The binder covered a stretch of Damage-inducible protein DinB, from Alphaproteobacteria, where a helical face bearing aromatic and aliphatic side chains ran alongside a long loop. The binder itself was a minibinder of 92 residues, built from helices and strands. All structures and changes in binding described here were computed, and none was measured in the lab.

Target sequence: MYELIQHLIAFKYACKINHWSTDEYSKHLLYDRLTADLDTWVDSIAETYFMAGDNKKVFKENILNPKFVNRDLIKACETIISHLEELQNDNETNEGLNSLLSGIEEGFLNKLALAKLV

Starting binder sequence: MKAEEVVKSENFDLDFAFVVYGAEYEDKPISSALVLKLKDGFFVLDDDGNLVWVKDGRAYSLKELIELAKEKGEYDLAKALEFVLKAYEEQQ

Co-folded model of the target and the binder:
């Protein structure tokens, strides 16, 4: 779960770097659009999973690990979708968390489709 | 100096590291910083895309950034930058 937060933040920065670096107006707008909801999802994961119970210690021990930014947004989306599917398959007991992860995955399927138009 | 100016410069190198630190800093669940690698060193960006500690407009070594973070009392950032340094040295 802490790795998912790192992936979402890294994806946000990948979009921002591409947004800042392009001279093409349509790509400029698209990269900005791809950042949508990422901060909200990070906050929802943190509040649902890490701020309650025994998971705070695991979070604090691991969140300081660096995550490299992957500017290939198609590959980044594919990696994040795969990670979300793995987390949903491994989480047998928390349907609320799986509902959140499924919603984030649906959002990333949309982002993947948009990234392919660039 | 803004991130957009740095990213568009001819000195921009595509290699960079991402740093995540402090879940509950100042009542926010997550606080982050971007470490941006240039050909001649590194910069740290805050969440708003502003360069941190760029008084003389020069890039820094990672060891310099760690010491600056400690001097500013940003100890979680300093720890995260130590992890960035380790990851960077392993790529060499």
């Amino acid at each position: 779960m802490y790795e998912l937060i790192q992936h979402l933040i890294a994806f946000k920065y990948a979009c921002k770097i591409n947004h800042w670096s392009t001279d093409e107006y349509s790509k400029h707008l698209l990269y900005d659009r791809l950042t949508a909801d990422l901060d909200t999802w990070v906050d929802s994961i943190a509040e649902t999973y890490f701020m309650a119970g025994d998971n705070k210690k695991v979070f604090k021990e691991n969140i300081l690990n660096p995550k490299f930014v992957n500017r290939d947004l198609i590959k980044a989306c594919e990696t994040i979708i795969s990670h979300l599917e793995e987390l949903q398959n491994d989480n047998e007991t928390n349907e609320g968390l799986n509902s959140l992860l499924s919603g984030i995955e649906e959002g990333f399927l949309n982002k993947l489709a948009l990234a392919k138009l660039v | 100096m803004k991130a957009e100016e740095v990213v568009k410069s001819e000195n921009f190198d595509l290699d960079f590291a991402f740093v995540v630190y402090g879940a509950e800093y100042e009542d926010k669940p997550i606080s982050s910083a971007l470490v941006l690698k240039l050909k001649d060193g590194f910069f740290v960006l805050d969440d708003d895309g502003n360069l941190v500690w760029v008084k003389d407009g020069r890039a820094y070594s990672l060891k310099e950034l760690i010491e600056l973070a400690k001097e500013k009392g940003e100890y979680d950032l300093a720890k995260a930058l130590e992890f960035v340094l380790k990851a960077y040295e392993e790529q060499q």

In the starting model, the binder's first helix lay against target Trp20, its second strand crossed target Tyr13 and Ile17, and its third helix met the target loop around Leu64 and Pro66. Each variant was made from the parent sequence, meaning the best design up to that point, and compared with it.

The first variant combined Leu34Lys and Phe83Trp, and was predicted to weaken binding greatly. Binder Leu34, on the second strand, had rested against target Tyr13 and Ile17, while Phe83, on the third helix, had covered target Leu64 and Pro66. The variant could not be placed reliably on the target. A charge in a hydrophobic patch or an oversized ring could each have been responsible, and the starting sequence remained the parent.

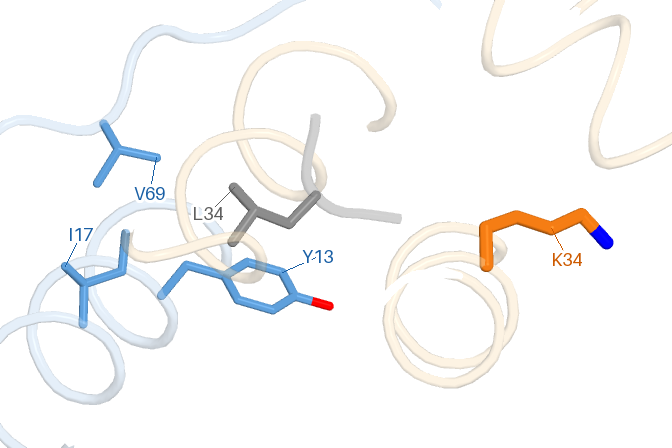
Leu34Lys overlaid on the parent's pose near target Tyr13, Ile17 and Val69, with the old side chain gray, the new one orange and target residues blue. Each close-up shows one of several predicted models, with close polar atoms joined by dashes; a bond that most other predictions lack is treated as absent in the text.

Ile30Thr was predicted to weaken binding sharply. From the second strand, the isoleucine had reached target Val42 and Phe59; with threonine, the binder's position became uncertain. Threonine keeps the branched shape but is smaller and carries a hydroxyl, so it probably made a poor partner for these nonpolar residues.

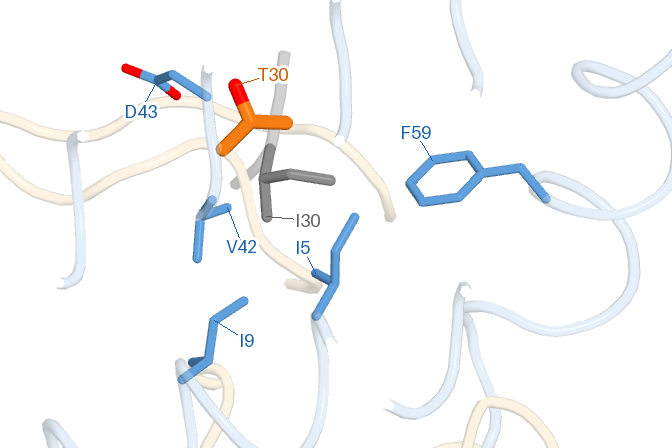
Ile30Thr on the parent's pose, with target Ile5, Ile9, Val42 and Phe59.

Ala80Gly, in the third helix, was predicted to strengthen binding. The alanine had only grazed target Leu64, and the glycine made no consistent contact, while binder Ala23 lost its packing against target Phe59. These contacts did not explain the gain, particularly as glycine usually destabilizes a helix. The swap was carried into the parent sequence.

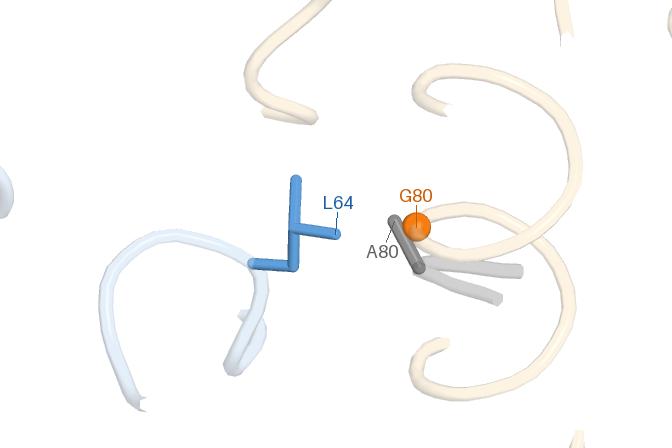
Ala80Gly beside target Leu64.

With Leu34Phe, predicted binding weakened greatly. The leucine's fit against target Tyr13 and Ile17 gave way to a complex with no dependable arrangement. Because phenylalanine is also hydrophobic, this suggested that size and shape mattered here, with a rigid ring unable to sit where leucine had.

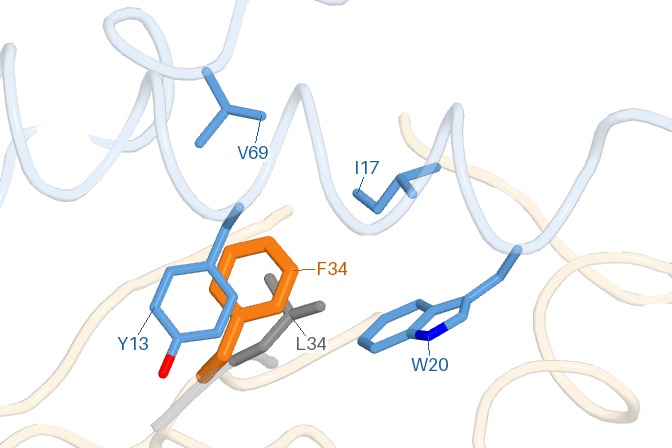
Leu34Phe among target Tyr13, Ile17, Trp20 and Val69.

Ala3Ser together with Phe12Val was predicted to weaken binding severely. Binder Ala3, in the first helix, had touched target Trp20, and Phe12, in the following loop, had leaned on target Ile17. The variant had no trustworthy binding mode. Serine added polarity and valine shortened a hydrophobic side chain, but their effects could not be separated.

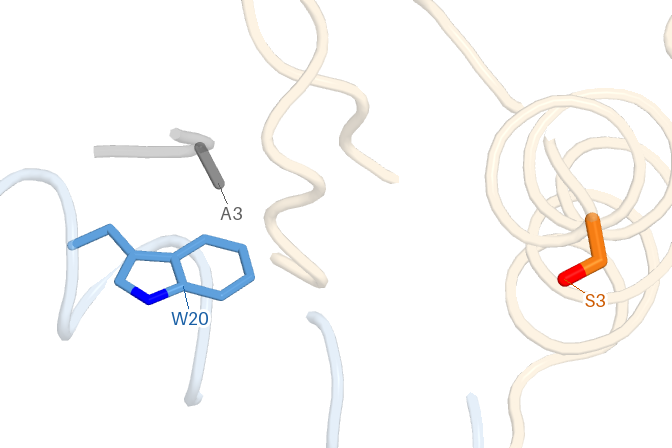
Ala3Ser on the parent's pose, next to target Trp20.

The single swap Phe12Gln was predicted to weaken binding by a wide margin. Without the ring that had met target Ile17, the binder found no convincing placement. Changing this position alone was therefore enough to do harm, and both replacements tried here were consistent with a need for a large nonpolar side chain.

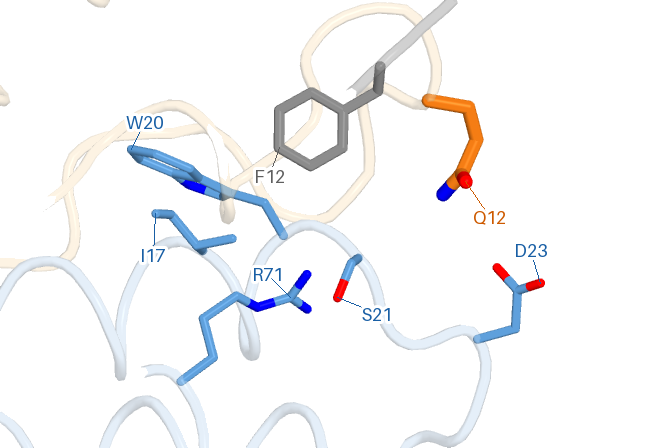
Phe12Gln on the parent's pose, with target Ile17, Trp20, Ser21 and Arg71.

The next variant paired Phe18Leu with Gly80Asp and was predicted to weaken binding greatly. Binder Phe18, on the first strand, had lain along target Lys67, whereas Gly80 had no regular partner; the new contacts were too uncertain to read. Losing a flat ring against lysine's carbon chain may have mattered, as may adding a charge near target Leu64. The parent sequence kept Gly80.

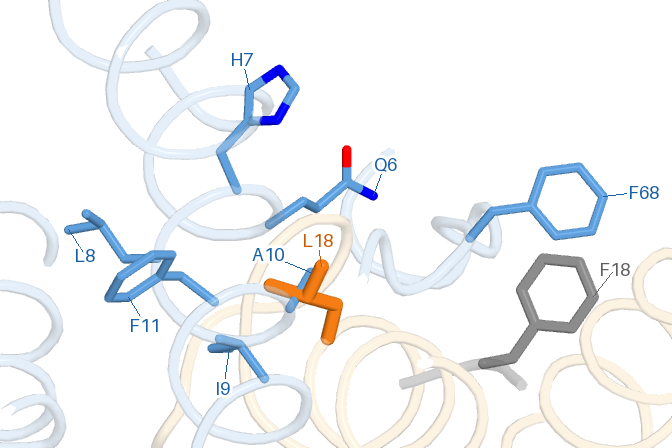
Phe18Leu on the parent's pose, with target residues Gln6 through Phe11 and Phe68.

Leu14Pro and Lys28Asp, both in loops, were together predicted to strengthen binding. Binder Leu14 had brushed target Arg71, and Pro14 formed a hydrogen bond to it through its backbone. Position 28 had no lasting contact before or after. Elsewhere, binder Val19 gained a backbone-to-backbone hydrogen bond with target Lys67, binder Val20 settled against target Pro66, and binder Tyr21 hydrogen-bonded to the backbone of target Gln6. In exchange, binder Lys8 lost its salt bridge to target Asp23, binder Ile30 left target Val42, and binder Asp47 lost its hydrogen bond to target Tyr13. Proline restricts the backbone and may have helped align the nearby first strand, although neither swap was tested alone. Both entered the parent sequence.

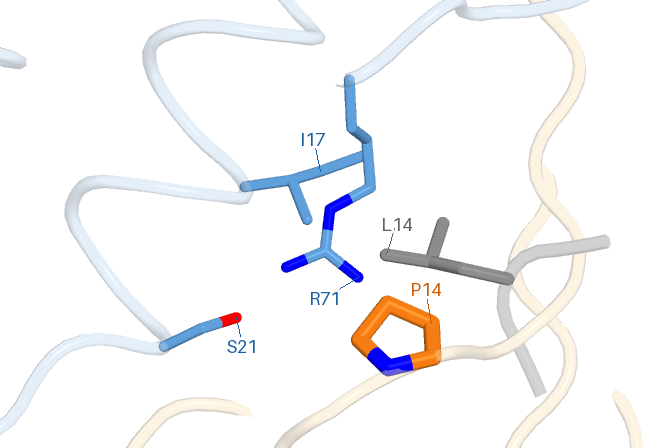
Leu14Pro with target Ile17, Ser21 and Arg71.

Making Phe18Ala and Tyr21Gln at once was predicted to weaken binding sharply. On the first strand, Phe18 had contacted target Pro66, Lys67 and Phe68. Binder Tyr21 had nestled among target Gln6, Ile9, Asn65, Pro66 and Lys67 while bonding to the Gln6 backbone. With both rings gone, no reliable complex emerged, plausibly because too much packing surface had been removed.

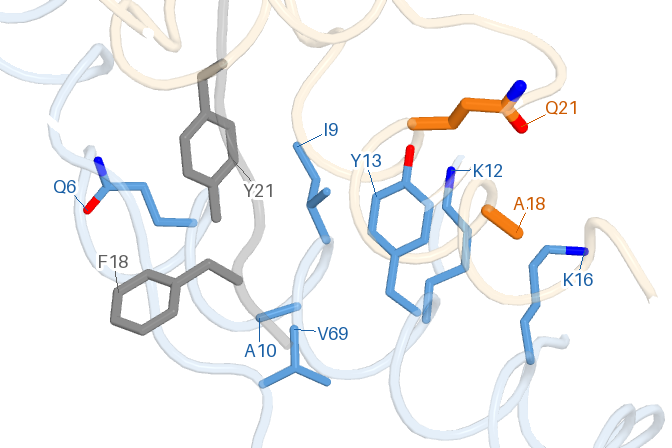
Tyr21Gln and Phe18Ala on the parent's pose, with target Gln6, Ile9, Ala10, Tyr13 and Val69.

Ala17Ser was predicted to weaken binding greatly. This loop alanine had both packed against target Val69 and paired with it backbone to backbone, and the serine variant could not be positioned with confidence. Serine can make the same backbone bond, so the likelier problem was its hydroxyl entering a snug, nonpolar space.

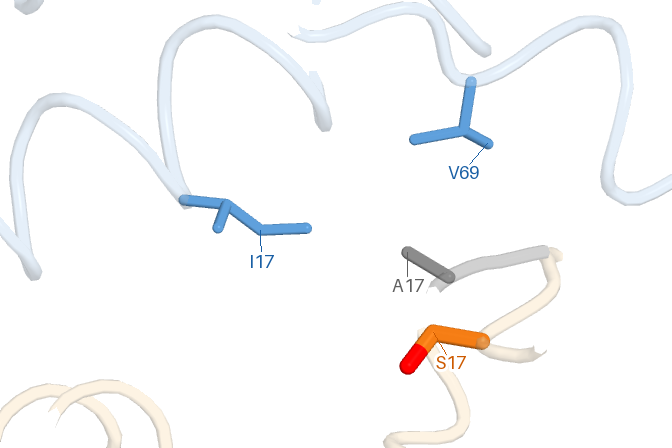
Ala17Ser beside target Ile17 and Val69.

On the third strand, Leu45Phe was predicted to strengthen binding greatly. The leucine had made glancing contact with target Trp20, and the phenylalanine made equally light contact with target Tyr13. Binder Asp47 gained packing against target Lys12, while binder Val20, Ile30 and Leu36 lost theirs against target Pro66, Ile9 and Ile17, respectively. The larger ring may have adjusted how the strands sat, but the contacts did not account for so large a gain. Phe45 joined the parent sequence.

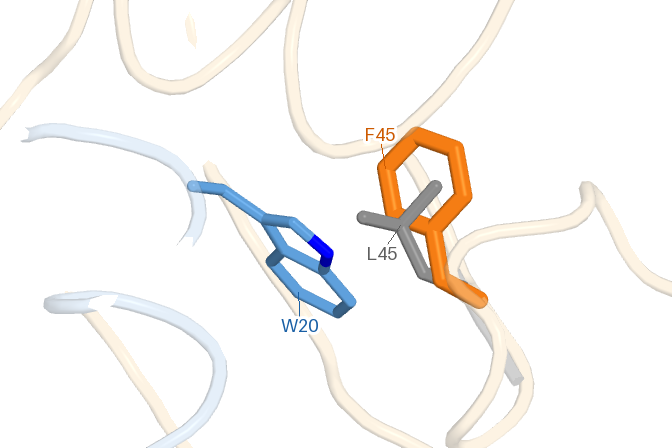
Leu45Phe with target Trp20.

Leu36Phe, on the second strand, was predicted to weaken binding severely. The leucine had just reached target Ile17; the phenylalanine had no stable target contact, and binder Val7 lost its packing against target Ser21. Such small changes left the size of the loss unexplained, though the ring might have disturbed the binder's own packing.

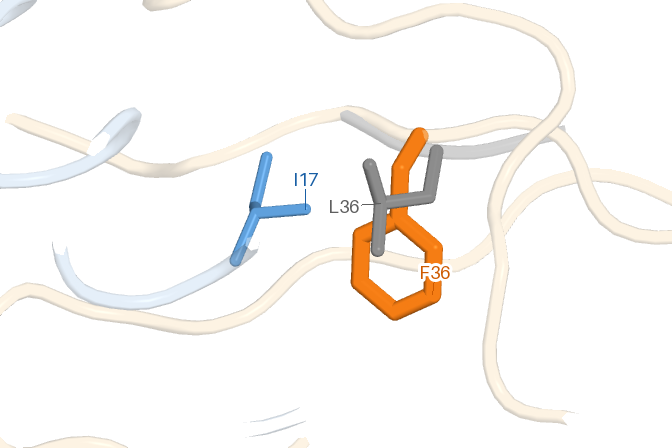
Leu36Phe near target Ile17.

Predicted binding weakened sharply with Ala17Glu. The backbone pairing and close fit at target Val69 were replaced by an ill-defined complex. Glutamate and serine are both larger and more polar than alanine, so crowding or an unsatisfied polar group could explain either result.

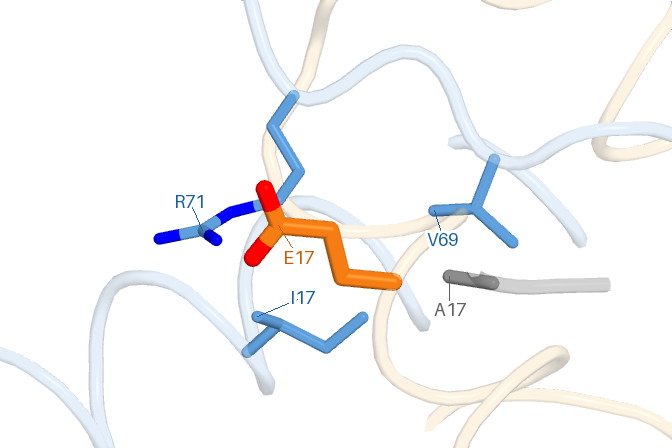
Ala17Glu on the parent's pose, with target Ile17, Val69 and Arg71.

Tyr21Leu was predicted to weaken binding greatly. The tyrosine had spanned target Gln6, Ile9, Ile63, Pro66 and Lys67 and hydrogen-bonded to the Gln6 backbone. With leucine, the binder had no secure placement. Hydrophobicity alone was apparently insufficient, since leucine lacks tyrosine's reach, flat ring and hydroxyl.

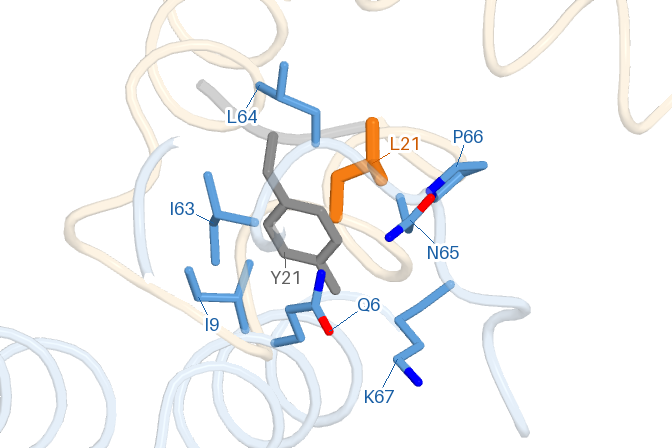
Tyr21Leu on the parent's pose, with target Gln6, Ile9 and Ile63 through Lys67.

A variant carrying Lys8Glu and Asp48Ile was predicted to weaken binding by a large margin. In this parent, Lys8 on the first helix again formed a salt bridge with target Asp23, whereas Glu8 merely skimmed target Trp20. Binder Asp48, in a loop, had lightly touched target Lys16 and Trp20, and Ile48 retained only the latter contact. Turning an attraction to Asp23 into a repulsion was a plausible cause, but the swap at position 48 could also have contributed.

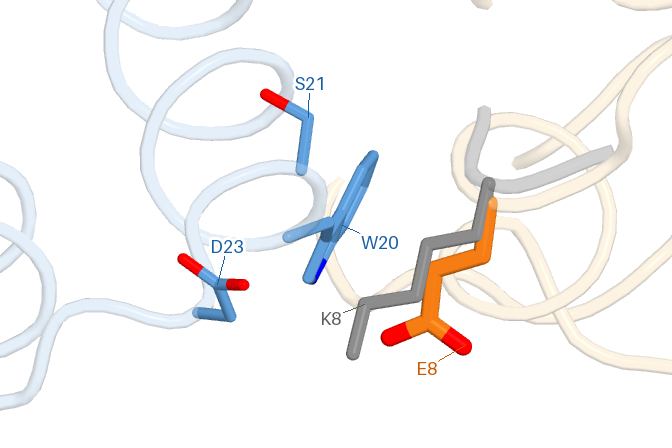
Lys8Glu with target Trp20, Ser21 and Asp23.

In the first helix, Glu4Phe was predicted to weaken binding severely. The glutamate had lain against target Trp20, and the variant yielded no credible arrangement. A charged side chain can pack through its methylene groups, and a bulky ring may not have fitted the same space.

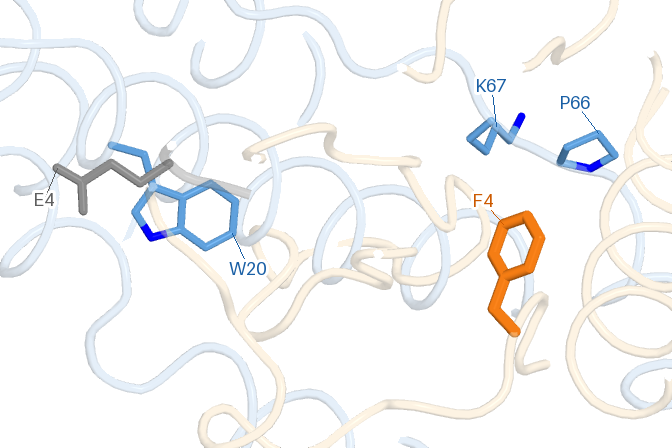
Glu4Phe on the parent's pose, with target Trp20, Pro66 and Lys67.

Glu4Lys was likewise predicted to weaken binding greatly. Where glutamate had met target Trp20, lysine left the binder's placement unresolved. Lysine also offers methylene groups, so the two swaps together suggested that glutamate's size or negative charge mattered, though the contacts showed no charged partner on the target.

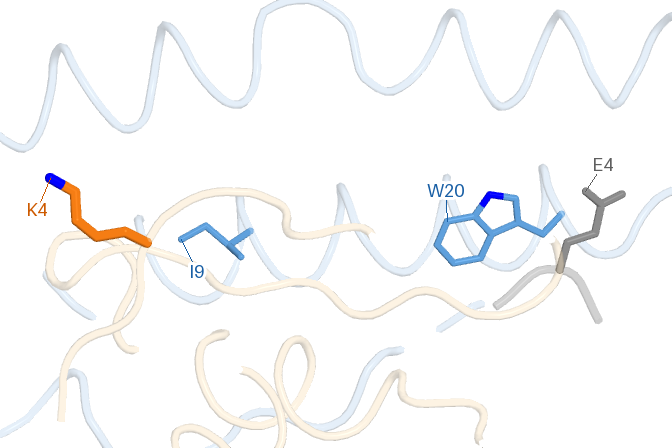
Glu4Lys on the parent's pose, with target Ile9 and Trp20.

The best design overall carried Leu14Pro, Lys28Asp, Leu45Phe and Ala80Gly, and was predicted to bind far more strongly than the start, with a confidently modelled interface.

Final binder sequence: MKAEEVVKSENFDPDFAFVVYGAEYEDDPISSALVLKLKDGFFVFDDDGNLVWVKDGRAYSLKELIELAKEKGEYDLAKGLEFVLKAYEEQQ

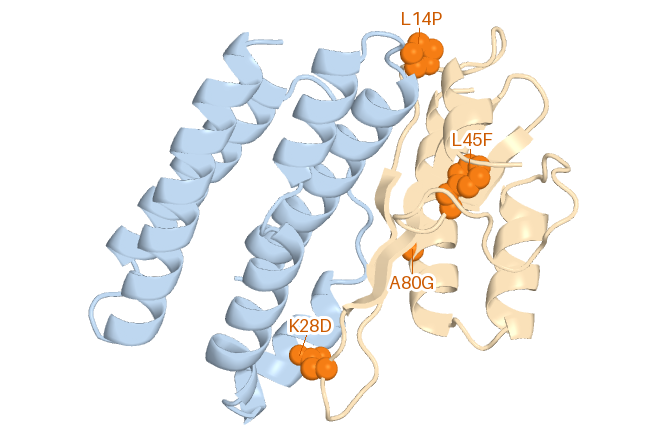
The whole final complex, with the target pale blue, the binder pale orange and the side chains that differ from the start as orange spheres.

For this target, the predictions favored a binder that gripped the helical face and the loop together. Along the loop, they favored a small alanine at binder position 17 against target Val69, backbone pairing from binder Ala17 and Val19, and a tyrosine at 21 bridging to the helix. Binder Phe18 and Phe83 added aromatic packing there, though neither was changed alone. Against the helices, they favored a large nonpolar residue at binder position 12 near target Ile17, isoleucine at 30 against target Phe59, and leucine at 34 against target Tyr13 and Ile17. Binder Ala3, Glu4 and Val7 covered target Trp20, with glutamate preferred at 4 and a positive charge at 8 probably suiting target Asp23.

The predictions also favored binder Phe45, Gly80 and the Pro14 and Asp28 pair, despite their limited direct contact with the target. They argued against polar swaps at binder positions 12, 17 and 30, leucine at 21, lysine at 4, and phenylalanine at 4, 34 or 36.